# Fitting a minibinder to an imelysin-like protein

The target is an imelysin-like domain-containing protein from a Cyclobacteriaceae bacterium: MGKRNFFTAMAIVFIAFWSCSTKPAPPTGQDGEGAMEAWKGLDDFHQLMATSFHPYHDSANVAPAKKLAGEMAVSASRWAQEKLPSRVDNDKVRQLLKDLESKAQALGDLVEVGDDPAIGESLTSLHDTFHLLQEAWKGDRE

The starting design is a 67-residue minibinder: QEPFTEEEQRVLRILERYPERFPFPYRRYLRYSRSRSPDRHRKLRAFARYLIRNGIFRAMEKAVAQQ

A model of the two together, with the target as the first chain:
């Protein structure tokens, strides 16, 4: 008679240090920034992203993401078609915006199928791509 | 022209078997499969890979296994 202990205890625990990766801001500080540049698509998407992501991140609640997935896809598509501010008008940013739009569409497709763990993973991936766009906007601003 | 991989074939088969369960992916599948474009095969493969890479195919498999 064999006994088997399956260790399925996935200790979750981690701590990622998010210590940021980063560094000091580059110091060139300057000037092109004296104009008040705004990136309207980023501001608009940010509101939807925060409203959908915080409940998931804080309490595993994907219901707001399910409700907002369609609006996020529309917002990402509109953002990808905007004229880019000059300091982010480059191929890397254009690719990130295409990726964001595709990921927002994929989230909407997952919501229609109804698998909450997959929705949470998709929402996290969308959030990570959005953060890359935020970092591109803050890049050499200083 | 490269054949569909086994996983890509399973994607297309689940869509054909359960069209009313996954109506929006199925409608996209129909539009590609009815295309007379020379790109039809490549677009169908790209669509199947989209569903695989984004976890949508896995979610579809899970949904039908629970029915």
């Amino acid at each position: 008679m064999g006994k088997r202990n399956f260790f399925t205890a996935m200790a979750i625990v981690f701590i990622a240090f998010w210590s940021c990766s980063t560094k000091p801001a580059p110091p060139t500080g300057q000037d092109g920034e004296g104009a008040m540049e705004a990136w309207k698509g980023l501001d608009d998407f940010h509101q939807l992203m925060a409203t959908s992501f915080h409940p998931y991140h804080d309490s595993a609640n994907v219901a707001p993401a399910k409700k907002l997935a369609g609006e996020m896809a529309v917002s990402a598509s509109r953002w990808a078609q905007e004229k880019l501010p000059s300091r982010v008008d480059n191929d890397k940013v254009r690719q990130l915006l295409k990726d964001l739009e595709s990921k927002a569409q994929a989230l909407g497709d997952l919501v229609e199928v109804g698998d909450d763990p997959a929705i949470g993973e998709s929402l996290t991936s969308l959030h990570d791509t959005f953060h890359l766009l935020q970092e591109a906007w803050k890049g050499d601003r200083e | 022209q490269e054949p569909f991989t086994e996983e890509e074939q399973r994607v297309l088969r689940i869509l054909e078997r359960y069209p009313e369960r996954f109506p929006f992916p199925y409608r996209r599948y129909l539009r590609y499969s009815r295309s007379r474009s020379p790109d039809r095969h490549r677009k169908l493969r790209a669509f199947a890979r989209y569903l695989i890479r984004n976890g949508i195919f896995r979610a579809m498999e899970k949904a039908v296994a629970q029915q």

The site is mostly helical. It runs along the target's S102, K103, Q105, A106, D109, L110, E112 and V113, continuing to D115 in a loop and P117 in a helix. Small and hydrophobic side chains sit among charged ones, most of them acidic.

Each mutant changes one binder residue in the working design, meaning the best design so far. All structures and binding outcomes here are computed predictions, not measurements.

## 1. N54F

Problem: The binder's N54, in helix 3, rests against the target's A106. What does N54F do to binding?

Solution: It greatly enhances predicted binding, and this mutant becomes the working design. F54 keeps the A106 contact and reaches the target's S102 and K103. The ring probably covers nonpolar surface, including the lysine's hydrocarbon stem, that the short, polar asparagine leaves exposed.

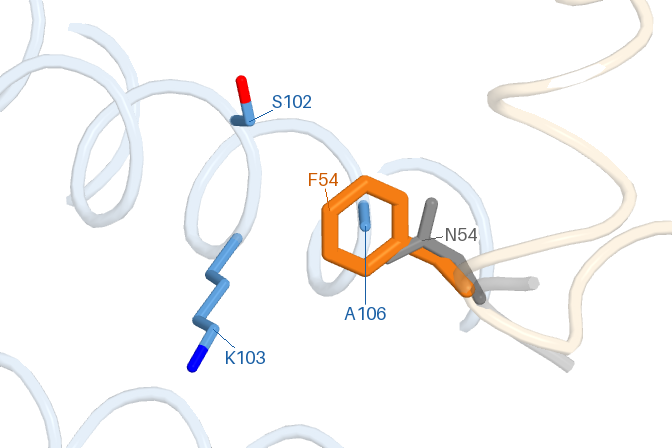
N54F beside the target's S102, K103 and A106, with the old side chain gray, the new one orange and target residues blue. Dashes in these pictures mark polar contacts in a single prediction; the discussion ignores those that don't recur across predictions.

## 2. K62E

Problem: K62, in binder helix 4, forms a salt bridge with the target's D115. Is binding better after K62E, or not?

Solution: No, it is predicted to be much worse. E62 finds no lasting partner, and the binder's A59 also loses touch with D115. Reversing the charge likely turns attraction into repulsion, so K62 stays.

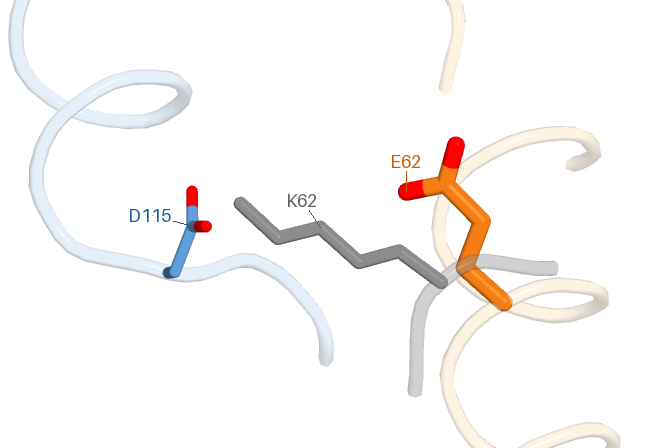
K62E with the target's D115.

## 3. F54W

Problem: The binder's F54 lies against the target's S102, K103 and A106. Would one expect F54W to bind less well than the working design?

Solution: Yes, far weaker binding is expected. W54 touches the same residues, while the binder's Y50 gains packing against target D109 and its A59 loses target D115. These shifts do not clearly explain the drop, but the fused rings may be too bulky to fit comfortably.

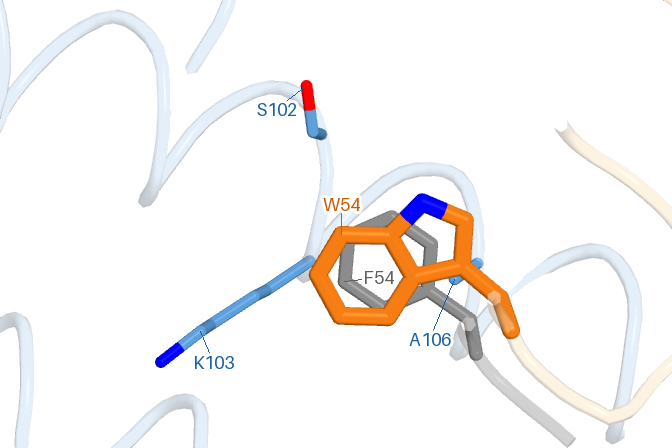
F54W with the target's S102, K103 and A106.

## 4. F24R

Problem: F24, in binder helix 2, leans on the target's E112. How does F24R affect binding?

Solution: It improves predicted binding and joins the working design. R24 still lies against E112, hydrogen-bonds to it through its own backbone, and bonds to the backbone of target G108. The binder's P23 now meets E112 too. A long, positive side chain plausibly suits this acidic spot better than a ring does.

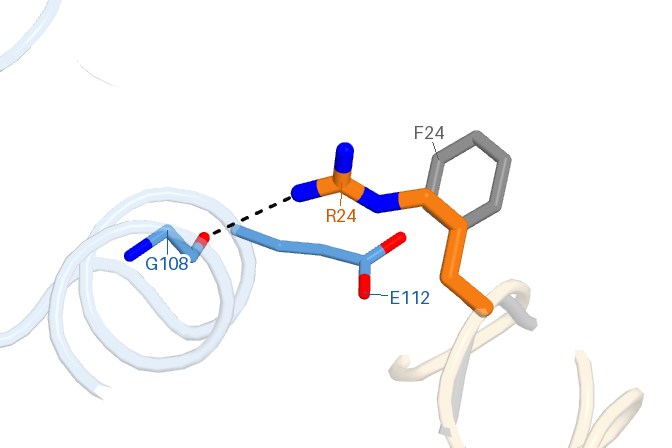
F24R with the target's G108 and E112.

## 5. Y50I

Problem: Y50, in binder helix 3, rests on the target's A106 and hydrogen-bonds to D109 and the backbone of Q105 and A106. Does Y50I give better binding?

Solution: No, the prediction is far worse. The mutant cannot be placed reliably on the target, so there are no new contacts to interpret. Isoleucine has neither tyrosine's reach nor its hydroxyl, and probably leaves the binder without a central anchor.

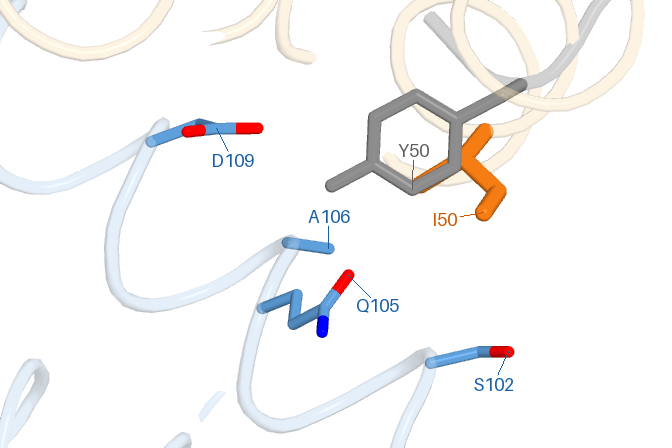
Y50I with the target's S102, Q105, A106 and D109.

## 6. K62R

Problem: The binder's K62 now both touches the target's D115 and forms a salt bridge with it. Should we anticipate weaker binding from K62R?

Solution: No, comparable binding is predicted. R62 preserves the salt bridge, though not the packing. Together with K62E, this suggests that positive charge matters more than the exact side chain. The working design keeps lysine.

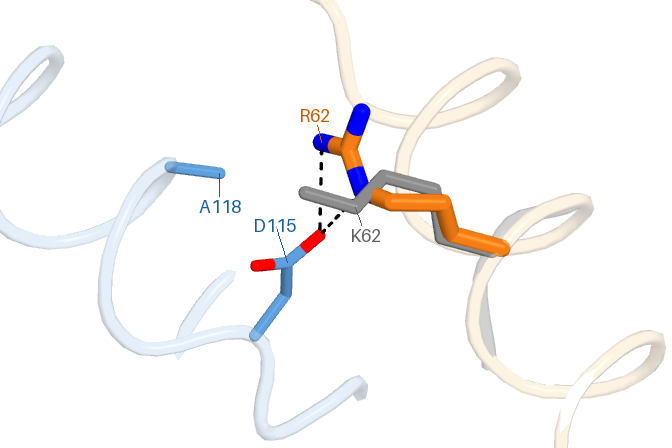
K62R with the target's D115 and A118.

## 7. G55L

Problem: G55, in the loop between binder helices 3 and 4, only grazes the target's L110. What effect does G55L have?

Solution: It impairs predicted binding. L55 reaches the target's A118 and E121, and the binder's R58 gains salt bridges to D115 and E121. However, the binder's P23 loses its contact with target E112, R24 its backbone hydrogen bond to E112, and Y50 its bond to target Q105. The added side chain seems to shift the binder, trading established contacts for less useful ones.

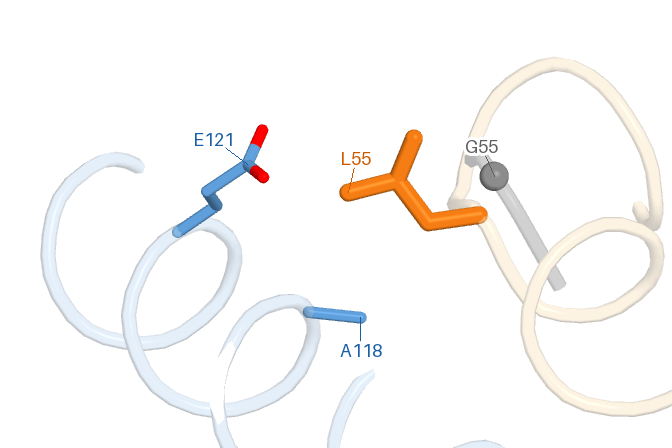
G55L with the target's A118 and E121.

## 8. R28N

Problem: R28, in binder helix 2, makes a salt bridge to the target's D109. Is binding improved by R28N?

Solution: No, it is essentially unchanged in the prediction, and R28 stays. N28 makes no persistent contact with the target. The bridge appears dispensable, perhaps because D109 also has the binder's Y50 as a partner.

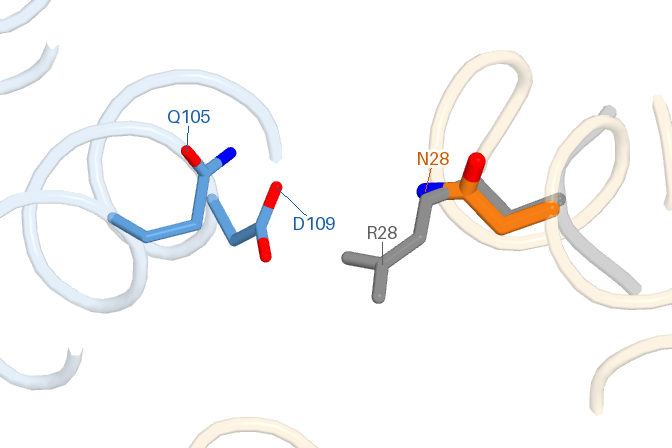
R28N with the target's Q105 and D109.

## 9. Y50R

Problem: The binder's Y50 touches the target's A106 and hydrogen-bonds with Q105, A106 and D109. Would Y50R be expected to weaken binding?

Solution: Yes, weaker binding is expected. Despite the acidic D109 nearby, R50 settles on no target residue, and the binder's R28 gaining contact with Q105 does not compensate. With isoleucine also falling short, the position seems to need a rigid ring that holds a hydrogen-bonding group in place.

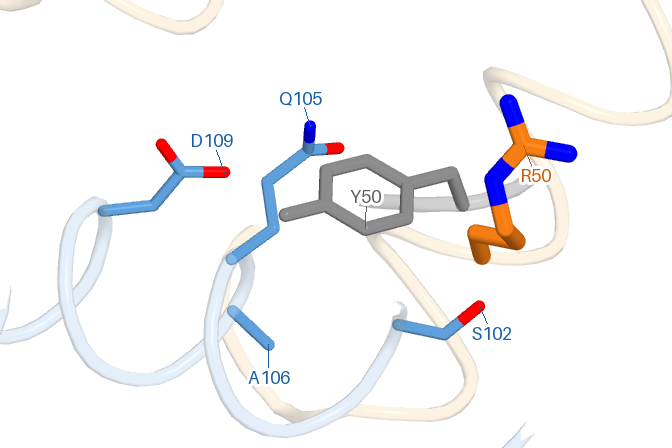
Y50R with the target's S102, Q105, A106 and D109.

## 10. F54M

Problem: The binder's F54 covers the target's S102, K103 and A106. What does F54M do to binding?

Solution: It leaves predicted binding about the same, and F54 is retained. M54 covers the same patch, although the binder's Y50 loses its hydrogen bond to the target's Q105 backbone. An aromatic ring is apparently optional here, since a flexible hydrophobic chain can span that surface.

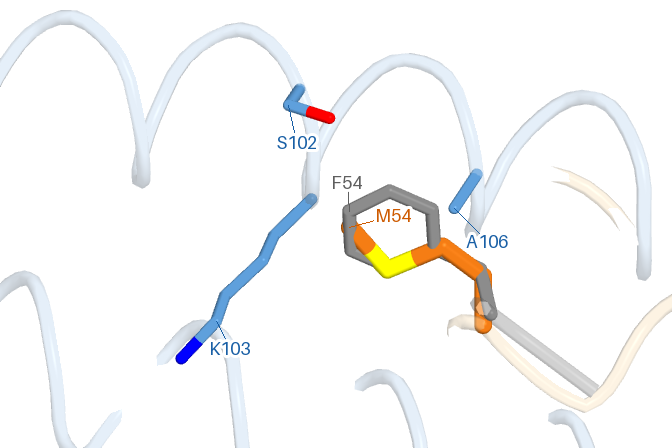
F54M with the target's S102, K103 and A106.

## 11. F22E

Problem: F22, in the binder loop before helix 2, sits against the target's V113. Is binding better after F22E?

Solution: No, it is modelled as much worse. E22 has no stable contact with the target. The mutation removes hydrophobic cover from the valine and brings a negative charge toward an acidic surface, and either could account for the loss.

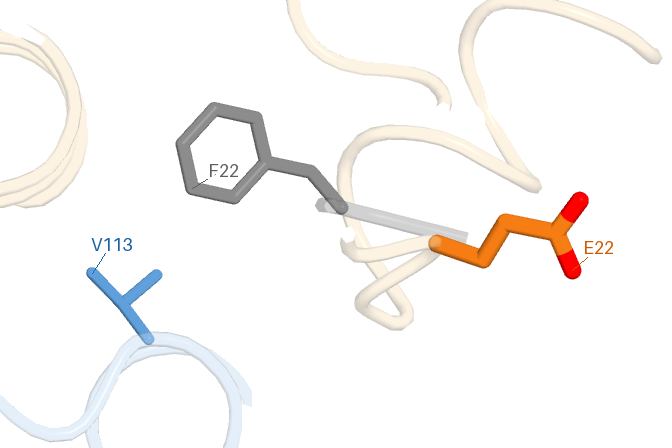
F22E with the target's V113.

## 12. G55W

Problem: The binder's G55 makes only glancing contact with the target's L110. Would one anticipate weaker binding from G55W?

Solution: Yes, much weaker binding is predicted. W55 hydrogen-bonds to the target's E121 and lies against E121, S122 and S125, while the binder's F54 loses target S102. As with leucine, new contacts come at the expense of old ones. The loop may need glycine's small size or the backbone angles it allows.

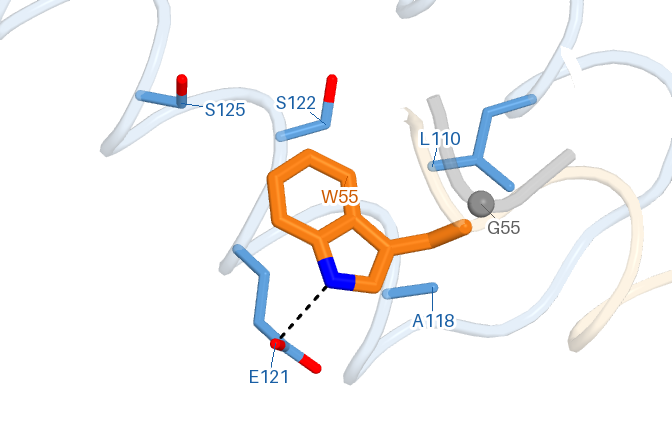
G55W with the target's L110, A118, E121, S122 and S125.

## 13. P25A

Problem: P25, in binder helix 2, just brushes the target's E112. How does P25A change binding?

Solution: Predicted binding hardly changes, so proline stays in the working design. Unlike proline, alanine has a backbone NH, and A25 makes a backbone hydrogen bond to E112. That bond alone does not seem enough to give an advantage.

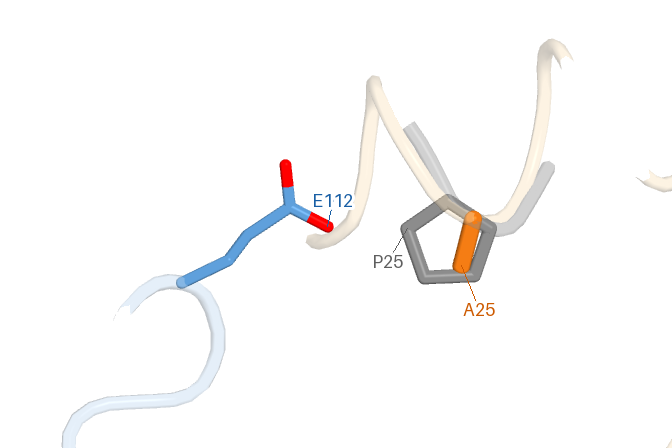
P25A with the target's E112.

## 14. P25E

Problem: The binder's P25 lies at the edge of the target's E112, hardly in contact. Does P25E improve binding?

Solution: No, the computed result is far worse. The binder adopts a different pose, in which E25 has no consistent target partner. In the original pose, the glutamate would sit near the target's D109 and E112, so charge repulsion is a likely cause.

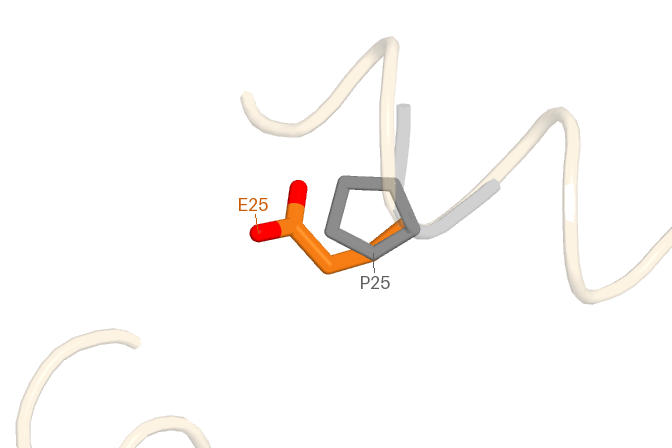
P25E, with the old binder laid onto the new pose and no target residue close enough to draw.

## 15. R53K

Problem: R53, in binder helix 3, has no lasting contact with the target. Should R53K bind less well than the working design?

Solution: No, similar binding is anticipated. K53 does not engage the target either, as might be expected of a charge-preserving swap outside the contact surface. R53 stays.

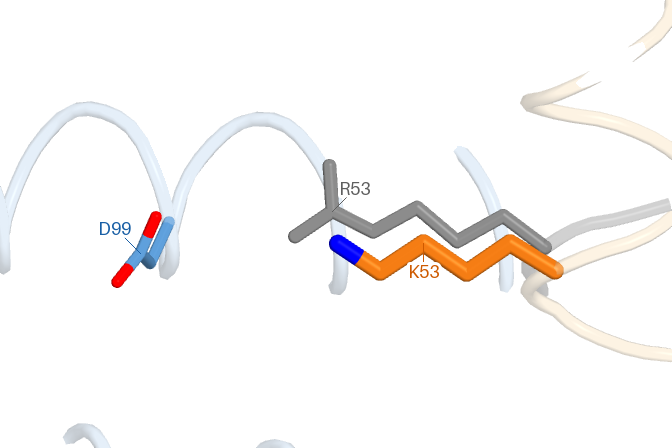
R53K with the target's D99.

## 16. M60I

Problem: M60, in binder helix 4, rests against the target's V113. What is the effect of M60I?

Solution: It weakens predicted binding. I60 still touches V113, and the binder's Y50 gains packing against target Q105, so the contacts offer no clear explanation. A shorter, branched side chain may fit less snugly than flexible methionine.

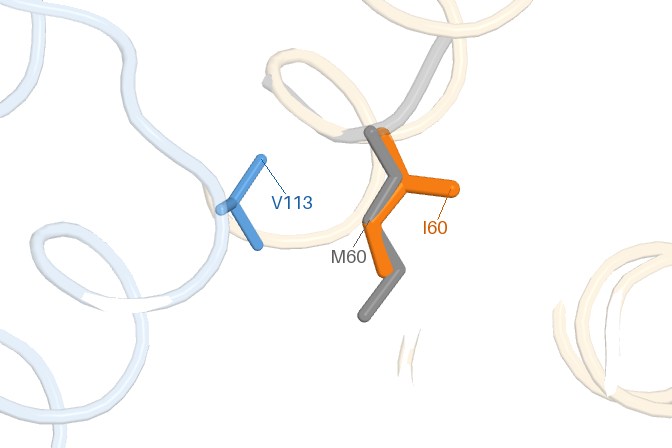
M60I with the target's V113.

## 17. P25I

Problem: The binder's P25 still only skims the target's E112. Is binding better after P25I, or not?

Solution: Yes, it is predicted to be better, and the mutation enters the working design. I25 makes the backbone hydrogen bond to E112 and also nestles against the target's D109 and E112. Alanine supplies the bond with no gain, so the extra packing is the likely difference. Isoleucine can meet these acids without the repulsion expected of glutamate.

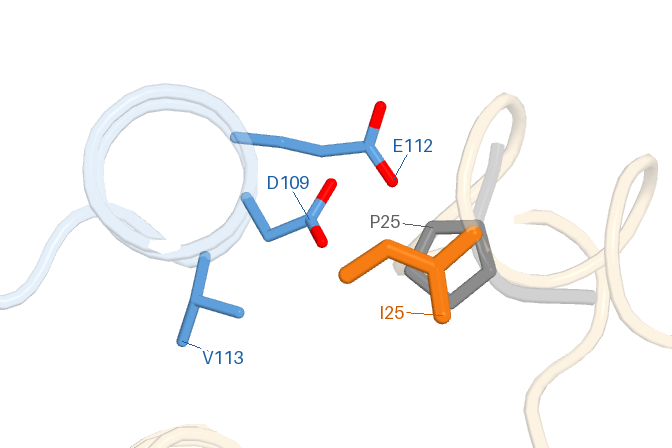
P25I with the target's D109, E112 and V113.

## 18. F54R

Problem: The binder's F54 spans the target's S102, K103 and A106. Would one expect F54R to lose binding strength?

Solution: No, comparable binding is expected, and F54 stays. R54 lies against K103 and A106, hydrogen-bonds to S102 and forms a salt bridge with the target's D99. It also brings its positive charge close to K103, and the binder's Y50 loses its bond to the target's Q105 backbone. The gains and costs seem to cancel.

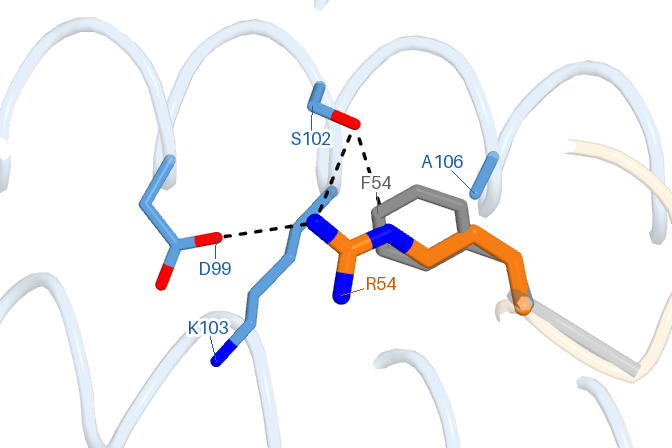
F54R with the target's D99, S102, K103 and A106.

## 19. R21M

Problem: R21, in the binder loop before helix 2, hydrogen-bonds to the backbone of the target's V113. What does R21M do to binding?

Solution: It leaves predicted binding much as it is, and R21 is kept. M21 holds no regular contact with the target. The lost bond probably contributes little, as is common where water can readily take a partner's place.

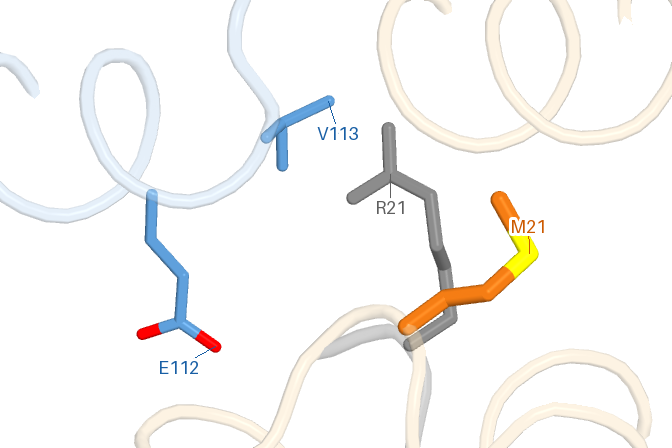
R21M with the target's E112 and V113.

## What this target wants

The best design overall carries N54F, F24R and P25I: QEPFTEEEQRVLRILERYPERFPRIYRRYLRYSRSRSPDRHRKLRAFARYLIRFGIFRAMEKAVAQQ

It is predicted to bind far better than the starting design, with a confidently modelled interface in which the binder's R24 also forms a salt bridge with the target's E112.

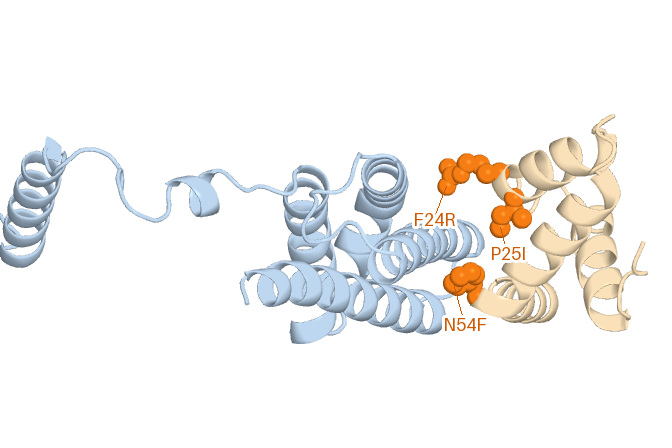
The final complex, with the target pale blue, the binder pale orange and side chains that differ from the start shown as orange spheres.

The predictions favor tyrosine at binder position 50, resting on the target's A106 and hydrogen-bonding to D109 and the nearby backbone. Position 54 needs enough reach to cover the target's K103 and A106. Phenylalanine, methionine and arginine all serve, while asparagine and tryptophan fare much worse. The binder's F22 and M60 give hydrophobic cover to the target's V113. Its I56 lies against target A106, D109 and L110, though no mutant tests its importance.

Along the target's acidic residues, the predictions favor arginine at binder position 24, isoleucine with its free backbone NH at 25, and lysine or arginine at 62 opposite D115. Binder positions 21, 28 and 53 tolerate the replacements tried.

The predictions argue against glutamate at binder positions 22, 25 and 62, isoleucine at 50 or 60, and arginine at 50. They also favor keeping glycine at 55, where large side chains win new contacts but disturb the existing interface.